# Designing a nanobody against a Paracoccaceae antibiotic biosynthesis monooxygenase

The target is an antibiotic biosynthesis monooxygenase from Paracoccaceae.

Target sequence, possibly one domain of the protein: MPYVISHFFPAGTAAQYEAAMRAMNGALGRIPEGQIAHVAGPVPGGFQVIAIQESKDSWDRFMTEVFAPLMGRGIKGGFTAPPTELAFEATHFYR

Starting nanobody, numbered sequentially rather than by an antibody scheme: QVQLQESGGGLVQAGGSLRLSCAASGSTTSINSMGWYRQAPGKQRELVAVIVRKYTKYADSVKGRFTISRDNAKNTVYLQMDSLRPEDTAVYYCNALQSGPTWRLYWGQGTQVTVSS

A model of the two together, with the target as the first chain:
């Protein structure tokens, strides 16, 4: 089951998003293992990121392997407020 | 709101062992990540170990010596530290990531671990 994570970053900017992606993925445009798709863009009031993971399990692996090392230091130039999150198991997935 | 309380720090000789505990209390539903981080004087806080469901990750410097575990019924995470070295000397912080409409990241106040040679 694909697992969808939607994050809204209040007052977030594209530059902050790019800094976060470089820190987590090593480069812009790189899709981490276990991710099907990734879209992001400015929206009223901030910046929106939507990831479609192969599974909840793949999201848990990303949180463990990639995000945890950065939690202690933060991401230089990255988002400064925590995101709001909507996350769910997808029951319908069409391409 | 979640409160985190660390315990188990102290002074120990090189080669010795300590077990840290971190109990989460308050509104503890949906805590999906708990972990241990450490900060030595003049250095940035760094990951020591983290657990998310069945996944664990360790800093390279502690692999094979430290073990993270979690008791979900008690909302408690543990760090078993064996074969301690002077370079393990630091303040150890527990954290928890609570998922929900807004992510909330909680930190404990820290516990000092001092390893004498």
């Amino acid at each position: 089951m694909p697992y969808v994570i939607s994050h809204f970053f209040p007052a977030g900017t594209a530059a902050q998003y790019e800094a976060a992606m470089r820190a987590m993925n090593g480069a812009l445009g790189r899709i981490p293992e276990g991710q099907i798709a990734h879209v992001a863009g400015p929206v009223p009031g901030g910046f929106q990121v939507i990831a479609i993971q192969e599974s909840k399990d793949s999201w848990d692996r990303f949180m463990t392997e990639v995000f945890a090392p950065l939690m202690g230091r933060g991401i230089k130039g990255g988002f400064t407020a925590p995101p709001t999150e909507l996350a769910f198991e997808a029951t319908h997935f069409y391409r | 709101q979640v409160q985190l309380q660390e315990s188990g720090g102290g002074l120990v000789q090189a080669g010795g062992s300590l077990r840290l505990s971190c109990a989460a209390s308050g509104s503890t539903t949906s805590i999906n990540s708990m972990g241990w981080y450490r900060q030595a004087p003049g250095k940035q806080r760094e990951l020591v170990a983290v657990i998310v469901r069945k996944y664990t990750k360790y800093a390279d410097s502690v692999k094979g010596r430290f073990t993270i575990s979690r008791d979900n019924a008690k909302n408690t995470v543990y760090l078993q530290m064996d074969s301690l070295r002077p370079e393990d000397t630091a303040v150890y912080y527990c954290n928890a990531l609570q998922s929900g409409p807004t992510w909330r990241l909680y930190w404990g106040q820290g516990t000092q671990v001092t390893v004498s040679s």

Every structure and binding effect here is a computed estimate, and none has been measured.

## CDR2 and the target helix

The binder's V50 rests against T64 and A68 in a target helix. After V50H, how well does the nanobody bind? Probably far less well than before. No reliable pose emerges, so there are no new contacts to inspect, but a larger, polar ring may not fit where valine sits.

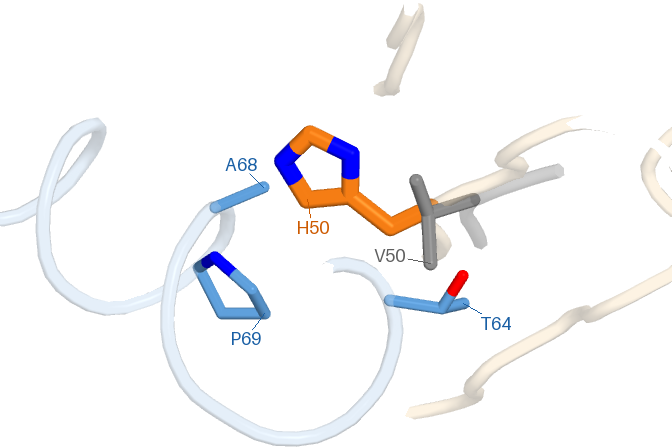
V50H beside target residues T64, A68 and P69, with the old side chain gray, the new one orange and the target's residues blue. Dashes in these pictures mark polar contacts in a single prediction; the description keeps to bonds found in a majority of the models.

The binder's Y55 lies across target D57, D60, R61 and T64, and hydrogen-bonds to D57. After Y55F, does the nanobody bind more or less avidly? Apparently neither: predicted binding looks unchanged, and the parent sequence, meaning the best design so far, stays. Phenylalanine loses the hydrogen bond but touches all the same residues, suggesting that the ring matters more than the hydroxyl.

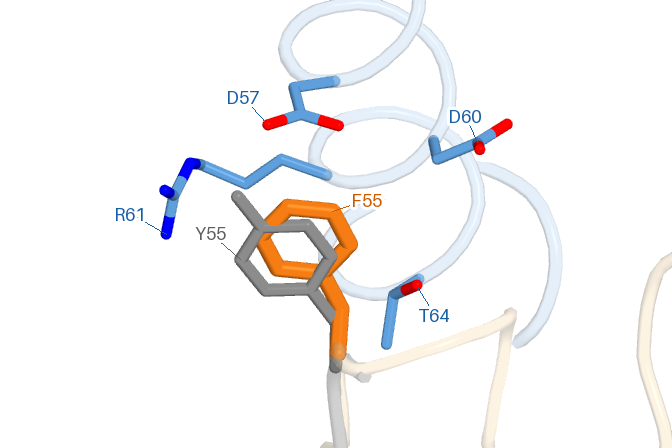
Y55F with target residues D57, D60, R61 and T64.

The binder's V52 contacts target D60 and T64. Is binding preserved, improved or reduced following V52T? Reduced, the prediction says. Threonine hydrogen-bonds to T64 but gives up D60. The two side chains are similar in shape, so the new bond may not repay the cost of stripping water from a hydroxyl.

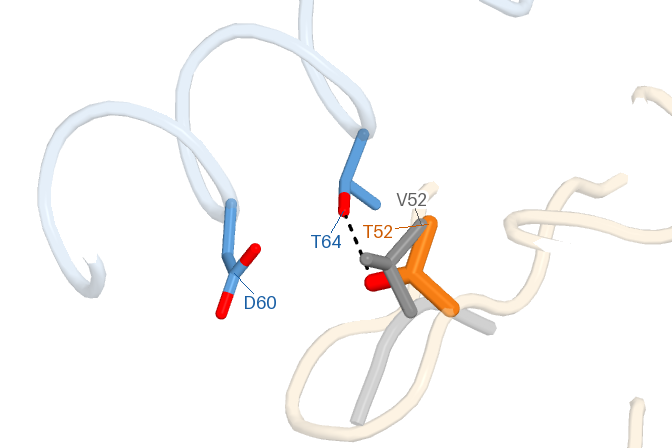
V52T with target residues D60 and T64.

What is the outcome of Y55S, which removes the binder's ring from target D57, D60, R61 and T64? A predicted reduction in binding. Serine hydrogen-bonds to T64 and still touches D60 and R61, but no longer reaches D57. A small polar group seems a poor replacement for a broad aromatic face.

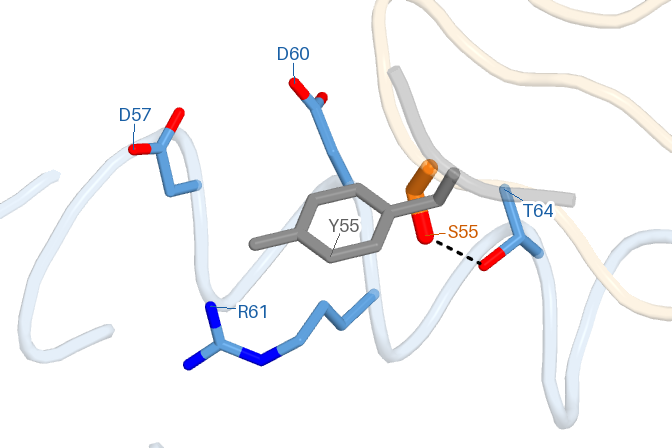
Y55S with target residues D57, D60, R61 and T64.

How does V50L, lengthening the binder side chain that meets target T64 and A68, affect affinity? Predicted affinity drops sharply. Leucine keeps both contacts and adds P69, but the binder's framework residue Y37 loses its hydrogen bond to the A68 backbone and its contact with M71. As with histidine, extra bulk here probably disturbs how the nanobody seats on the helix.

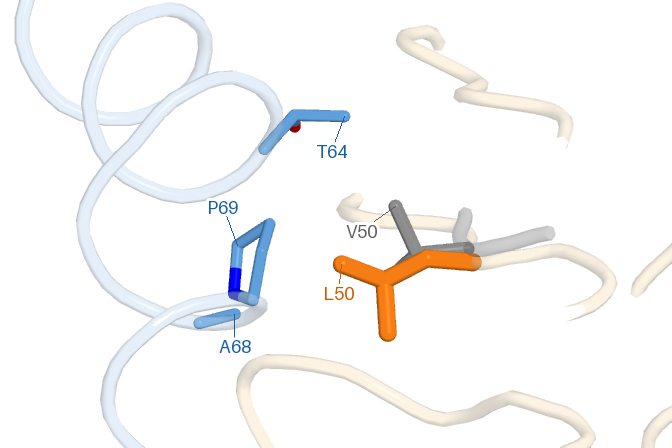
V50L with target residues T64, A68 and P69.

## Across the binding loops

The binder's S33, L97 and S99 only graze target M71, M63 and E85, respectively. After S33D, L97V and S99L together, how well does this candidate bind? Probably much less well. V97 now contacts M71, D33 brushes M63 and L99 stays marginal, while the binder's Q44 and T102 lose target R73 and P82. A charge beside methionine could be costly, but no single substitution can be blamed.

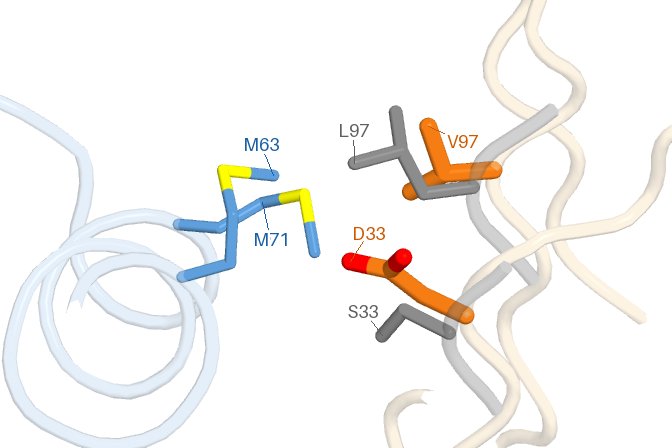
L97V and S33D with target residues M63 and M71.

The binder's V52 and Y55 cover the target helix from D57 to T64, while its T56 skims T64 and E65. After V52R, Y55D and T56K, is binding more or less avid? Far less avid, the prediction suggests, and no dependable pose is found. Crowding by arginine and repulsion between aspartate and the target's D57 and D60 are both plausible, though their effects cannot be separated.

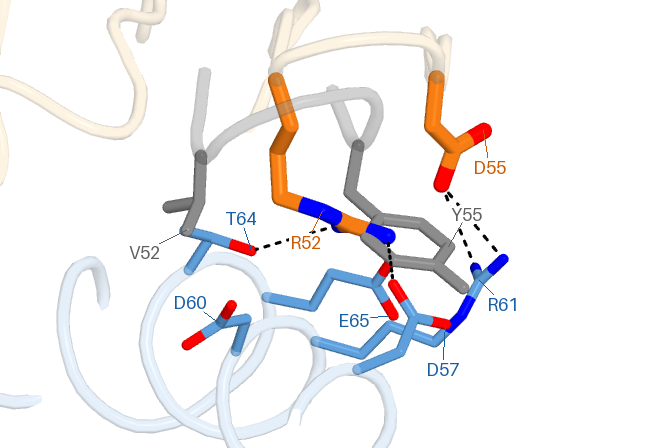
V52R and Y55D with target residues D57, D60, R61, T64 and E65.

In CDR3, the binder's T102 leans on target P82. Is binding preserved, improved or reduced following T102F? It is predicted to be reduced. Phenylalanine contacts T84 instead of P82, so the larger ring may simply suit this stretch of the target less well than compact threonine.

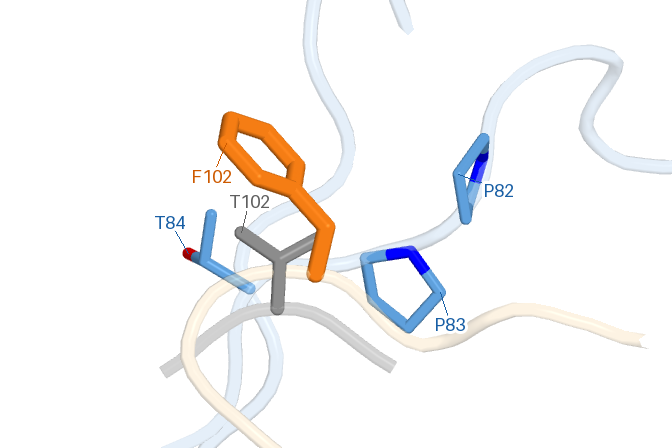
T102F with target residues P82, P83 and T84.

The binder's S99 and G100 sit at the edge of contact with target E85, and P101 forms a backbone-to-backbone hydrogen bond with it. What comes of combining S99Q, G100H and P101M? A reduction in computed binding. Q99 reaches E85, M101 keeps the backbone bond and H100 finds no lasting partner. The binder's Y37 also shifts its hydrogen bond from target A68 to P69. Losing proline might loosen the loop, but the cause is unresolved.

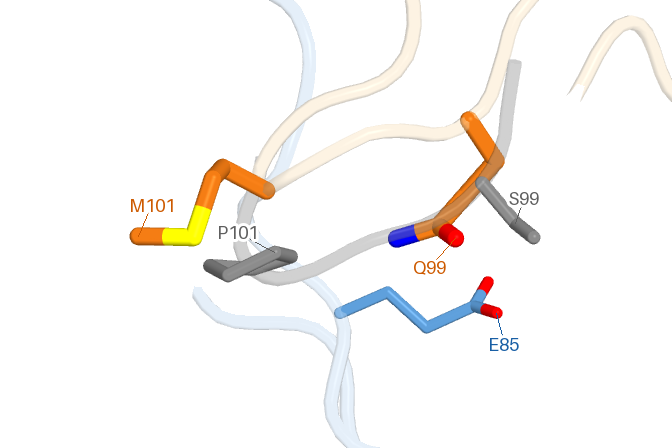
P101M and S99Q with target residue E85.

What does Y55N do to affinity, putting an amide in place of the binder's ring over target D57, D60, R61 and T64? Predicted affinity decreases. Asparagine retains only T64. Alongside serine and phenylalanine, this suggests that position 55 contributes mainly by covering the helix surface.

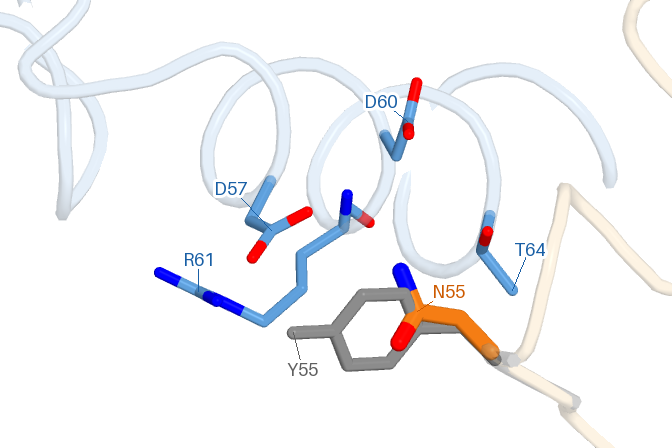
Y55N with target residues D57, D60, R61 and T64.

The binder's G100 has no side chain and makes only glancing contact with target E85. After G100R, how well does the nanobody bind? Probably better than before, and this candidate becomes the parent sequence. Arginine forms a salt bridge with E85 and a hydrogen bond to Y3, both on target strands. Its length and positive charge likely let it reach partners that glycine cannot. The binder's R53 also gains a salt bridge to target D57.

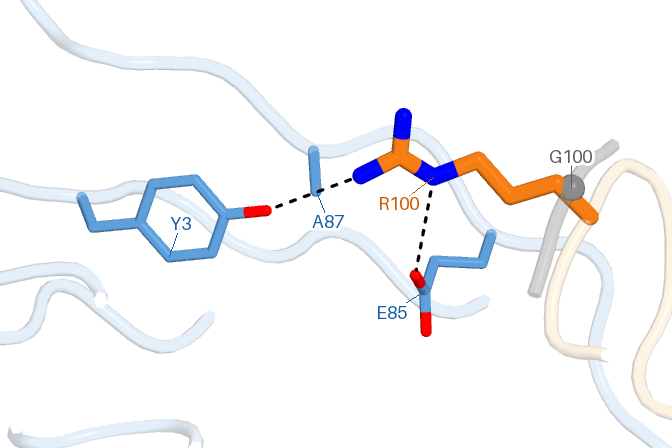
G100R with target residues Y3, E85 and A87.

In CDR1, the binder's S33 only brushes target M71. After S33P, is binding more or less avid? More avid, the prediction indicates, so P33 joins R100 in the parent sequence. Proline settles against M71. Its nonpolar ring suits methionine, and its restricted backbone may also steady the loop.

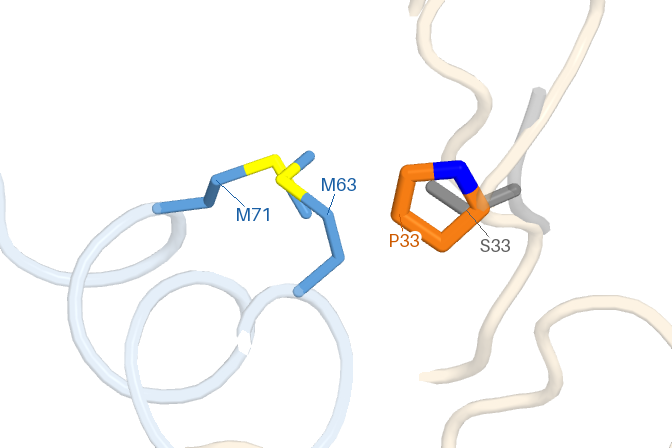
S33P with target residues M63 and M71.

In this parent sequence, T29 has no lasting target contact, Y55 lies on target D57, D60, R61 and T64, and S99 hydrogen-bonds to target E85. Is binding preserved, improved or reduced following T29F, Y55F and S99T? Improved, by prediction, and all three are carried forward. F29 remains without a stable target contact, F55 drops T64, and T99 only grazes E85, so the contacts do not explain the gain. Y55F alone was neutral in an earlier background, and the credit belongs to the set.

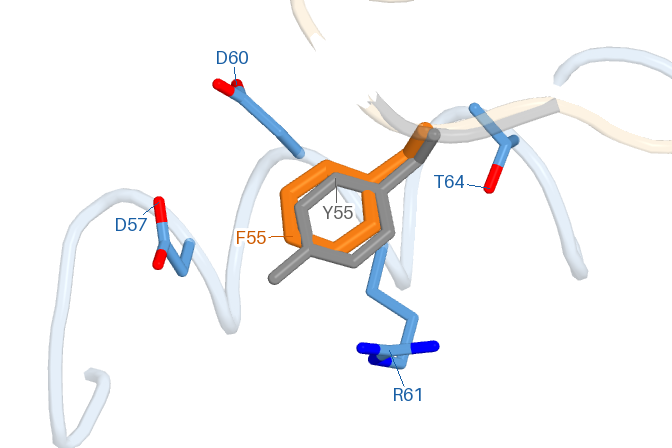
Y55F with target residues D57, D60, R61 and T64.

## Around the target's M63

The binder's W103 contacts target H7, M63, F67 and P83, with hydrogen bonds to E85 and the P83 backbone. What is the outcome of W103M? A predicted reduction in binding. Methionine keeps H7, P83 and the backbone bond, but loses M63, F67 and the bond to E85. Tryptophan's broad ring and its NH group probably connect the target's helix and strands in a way that a slender thioether cannot.

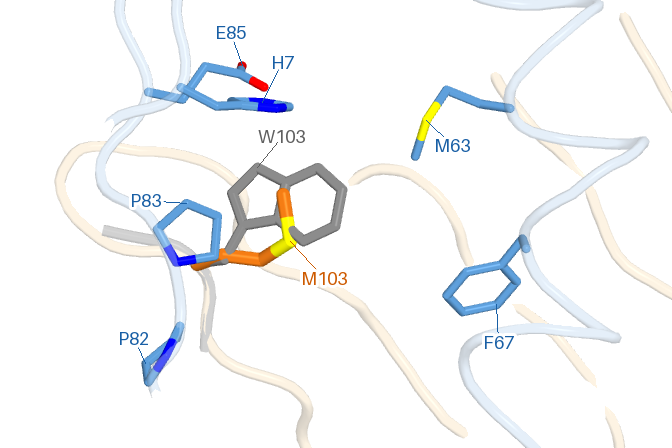
W103M with target residues H7, M63, F67, P82, P83 and E85.

In the current parent sequence, the binder's P33 makes only light contact with target M63 and M71. How does P33H affect affinity? There is no discernible predicted effect, and proline stays. Histidine lies against A68 and M71, so this position seems to accommodate either ring, with the closer contact bringing no net benefit.

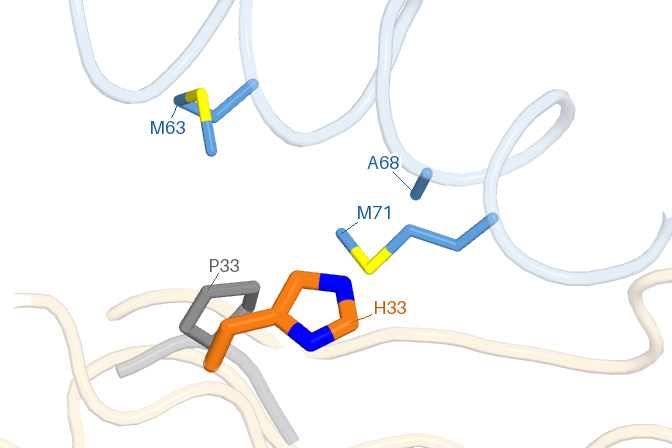
P33H with target residues M63, A68 and M71.

## CDR2 and CDR3 along the target surface

The binder's K57 runs along target T64, E65 and P69 and forms a salt bridge with E65. After K57I, how well does the nanobody bind? Probably less well than before. Isoleucine still touches T64 and E65, but both the salt bridge and the P69 contact disappear. Lysine likely serves twice here, packing with its carbon chain and pairing with its charged tip.

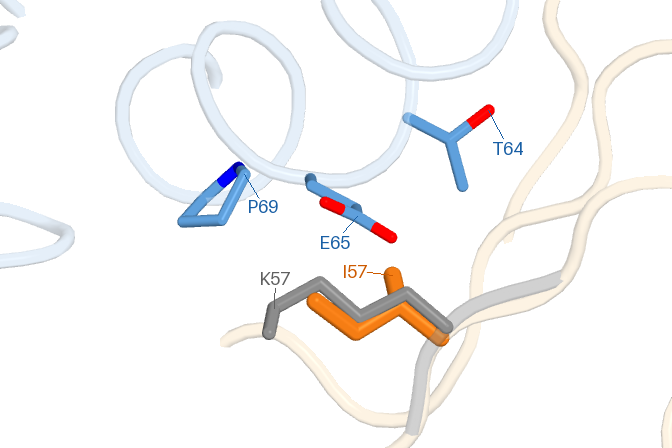
K57I with target residues T64, E65 and P69.

The binder's T102 now rests on both P82 and T84 of the target. After T102P, is binding more or less avid? Less avid, the prediction suggests. Proline only skims P82, P83 and T84, and the binder's neighboring P101 loses its backbone hydrogen bond to E85. Consecutive prolines may hold the loop in a shape that pairs poorly with the target strand.

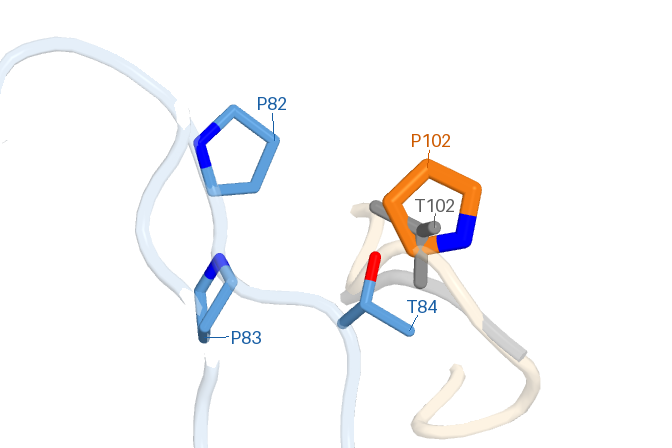
T102P with target residues P82, P83 and T84.

The binder's R53 forms salt bridges with target D57 and D60, although it sits near the like-charged K56. Its F55 covers target D57, D60 and R61, and its T99 grazes E85. Is binding preserved, improved or reduced following R53F, F55L and T99S? Reduced, by prediction. F53 touches D60 without any salt bridge, L55 trades D57 for T64, and S99 remains marginal. The binder's K54 also loses its bridge to D57. Lost charge pairing is a plausible cause, though no substitution is isolated.

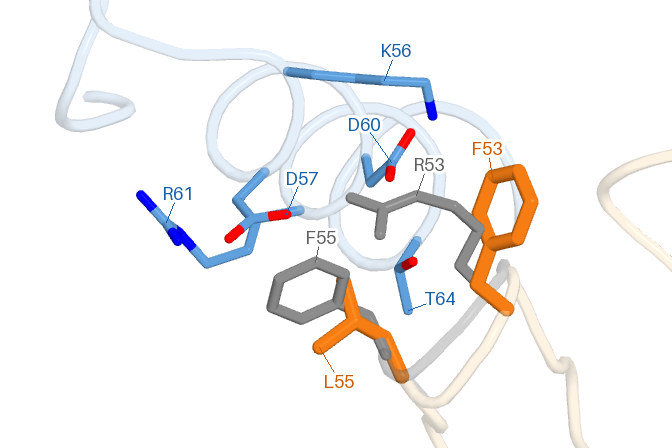
F55L and R53F with target residues K56, D57, D60, R61 and T64.

## What this target wants from a binder

The best design carries T29F, S33P, Y55F, S99T and G100R. It is predicted to bind far better than the starting nanobody, and its interface is modelled with confidence.

Final sequence: QVQLQESGGGLVQAGGSLRLSCAASGSTFSINPMGWYRQAPGKQRELVAVIVRKFTKYADSVKGRFTISRDNAKNTVYLQMDSLRPEDTAVYYCNALQTRPTWRLYWGQGTQVTVSS

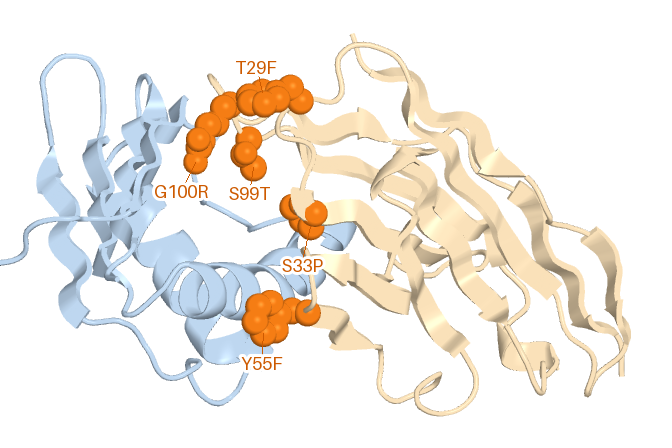
The final complex, with the target pale blue, the binder pale orange and the side chains that differ from the start shown as orange spheres.

Along the target helix, the predictions favor compact, nonpolar valines at binder positions 50 and 52 and an aromatic ring at 55, with or without a hydroxyl. They also favor positive charges facing the helix's acidic residues: the binder's R53 and K54 pair with target D57, R53 also with D60, and K57 with E65. Of these, only K57 is tested alone. Farther along, the binder's Y37, R45, L47, L105 and W107 cover the target from A68 to G72, although none of them is varied.

In CDR3, the predictions favor arginine at 100 to reach target Y3 and E85, a backbone at 101 that can pair with E85, threonine at 102 against P82 and T84, and tryptophan at 103 among H7, M63, F67 and P83. At binder position 33, near target M71, proline does better than serine and histidine does about as well as proline. F29 and T99 are supported only as part of a combination.

The predictions argue most strongly against enlarging binder position 50. They also disfavor threonine at 52, small polar residues at 55, removing the charge at 57, phenylalanine or proline at 102, and giving up the tryptophan ring at 103.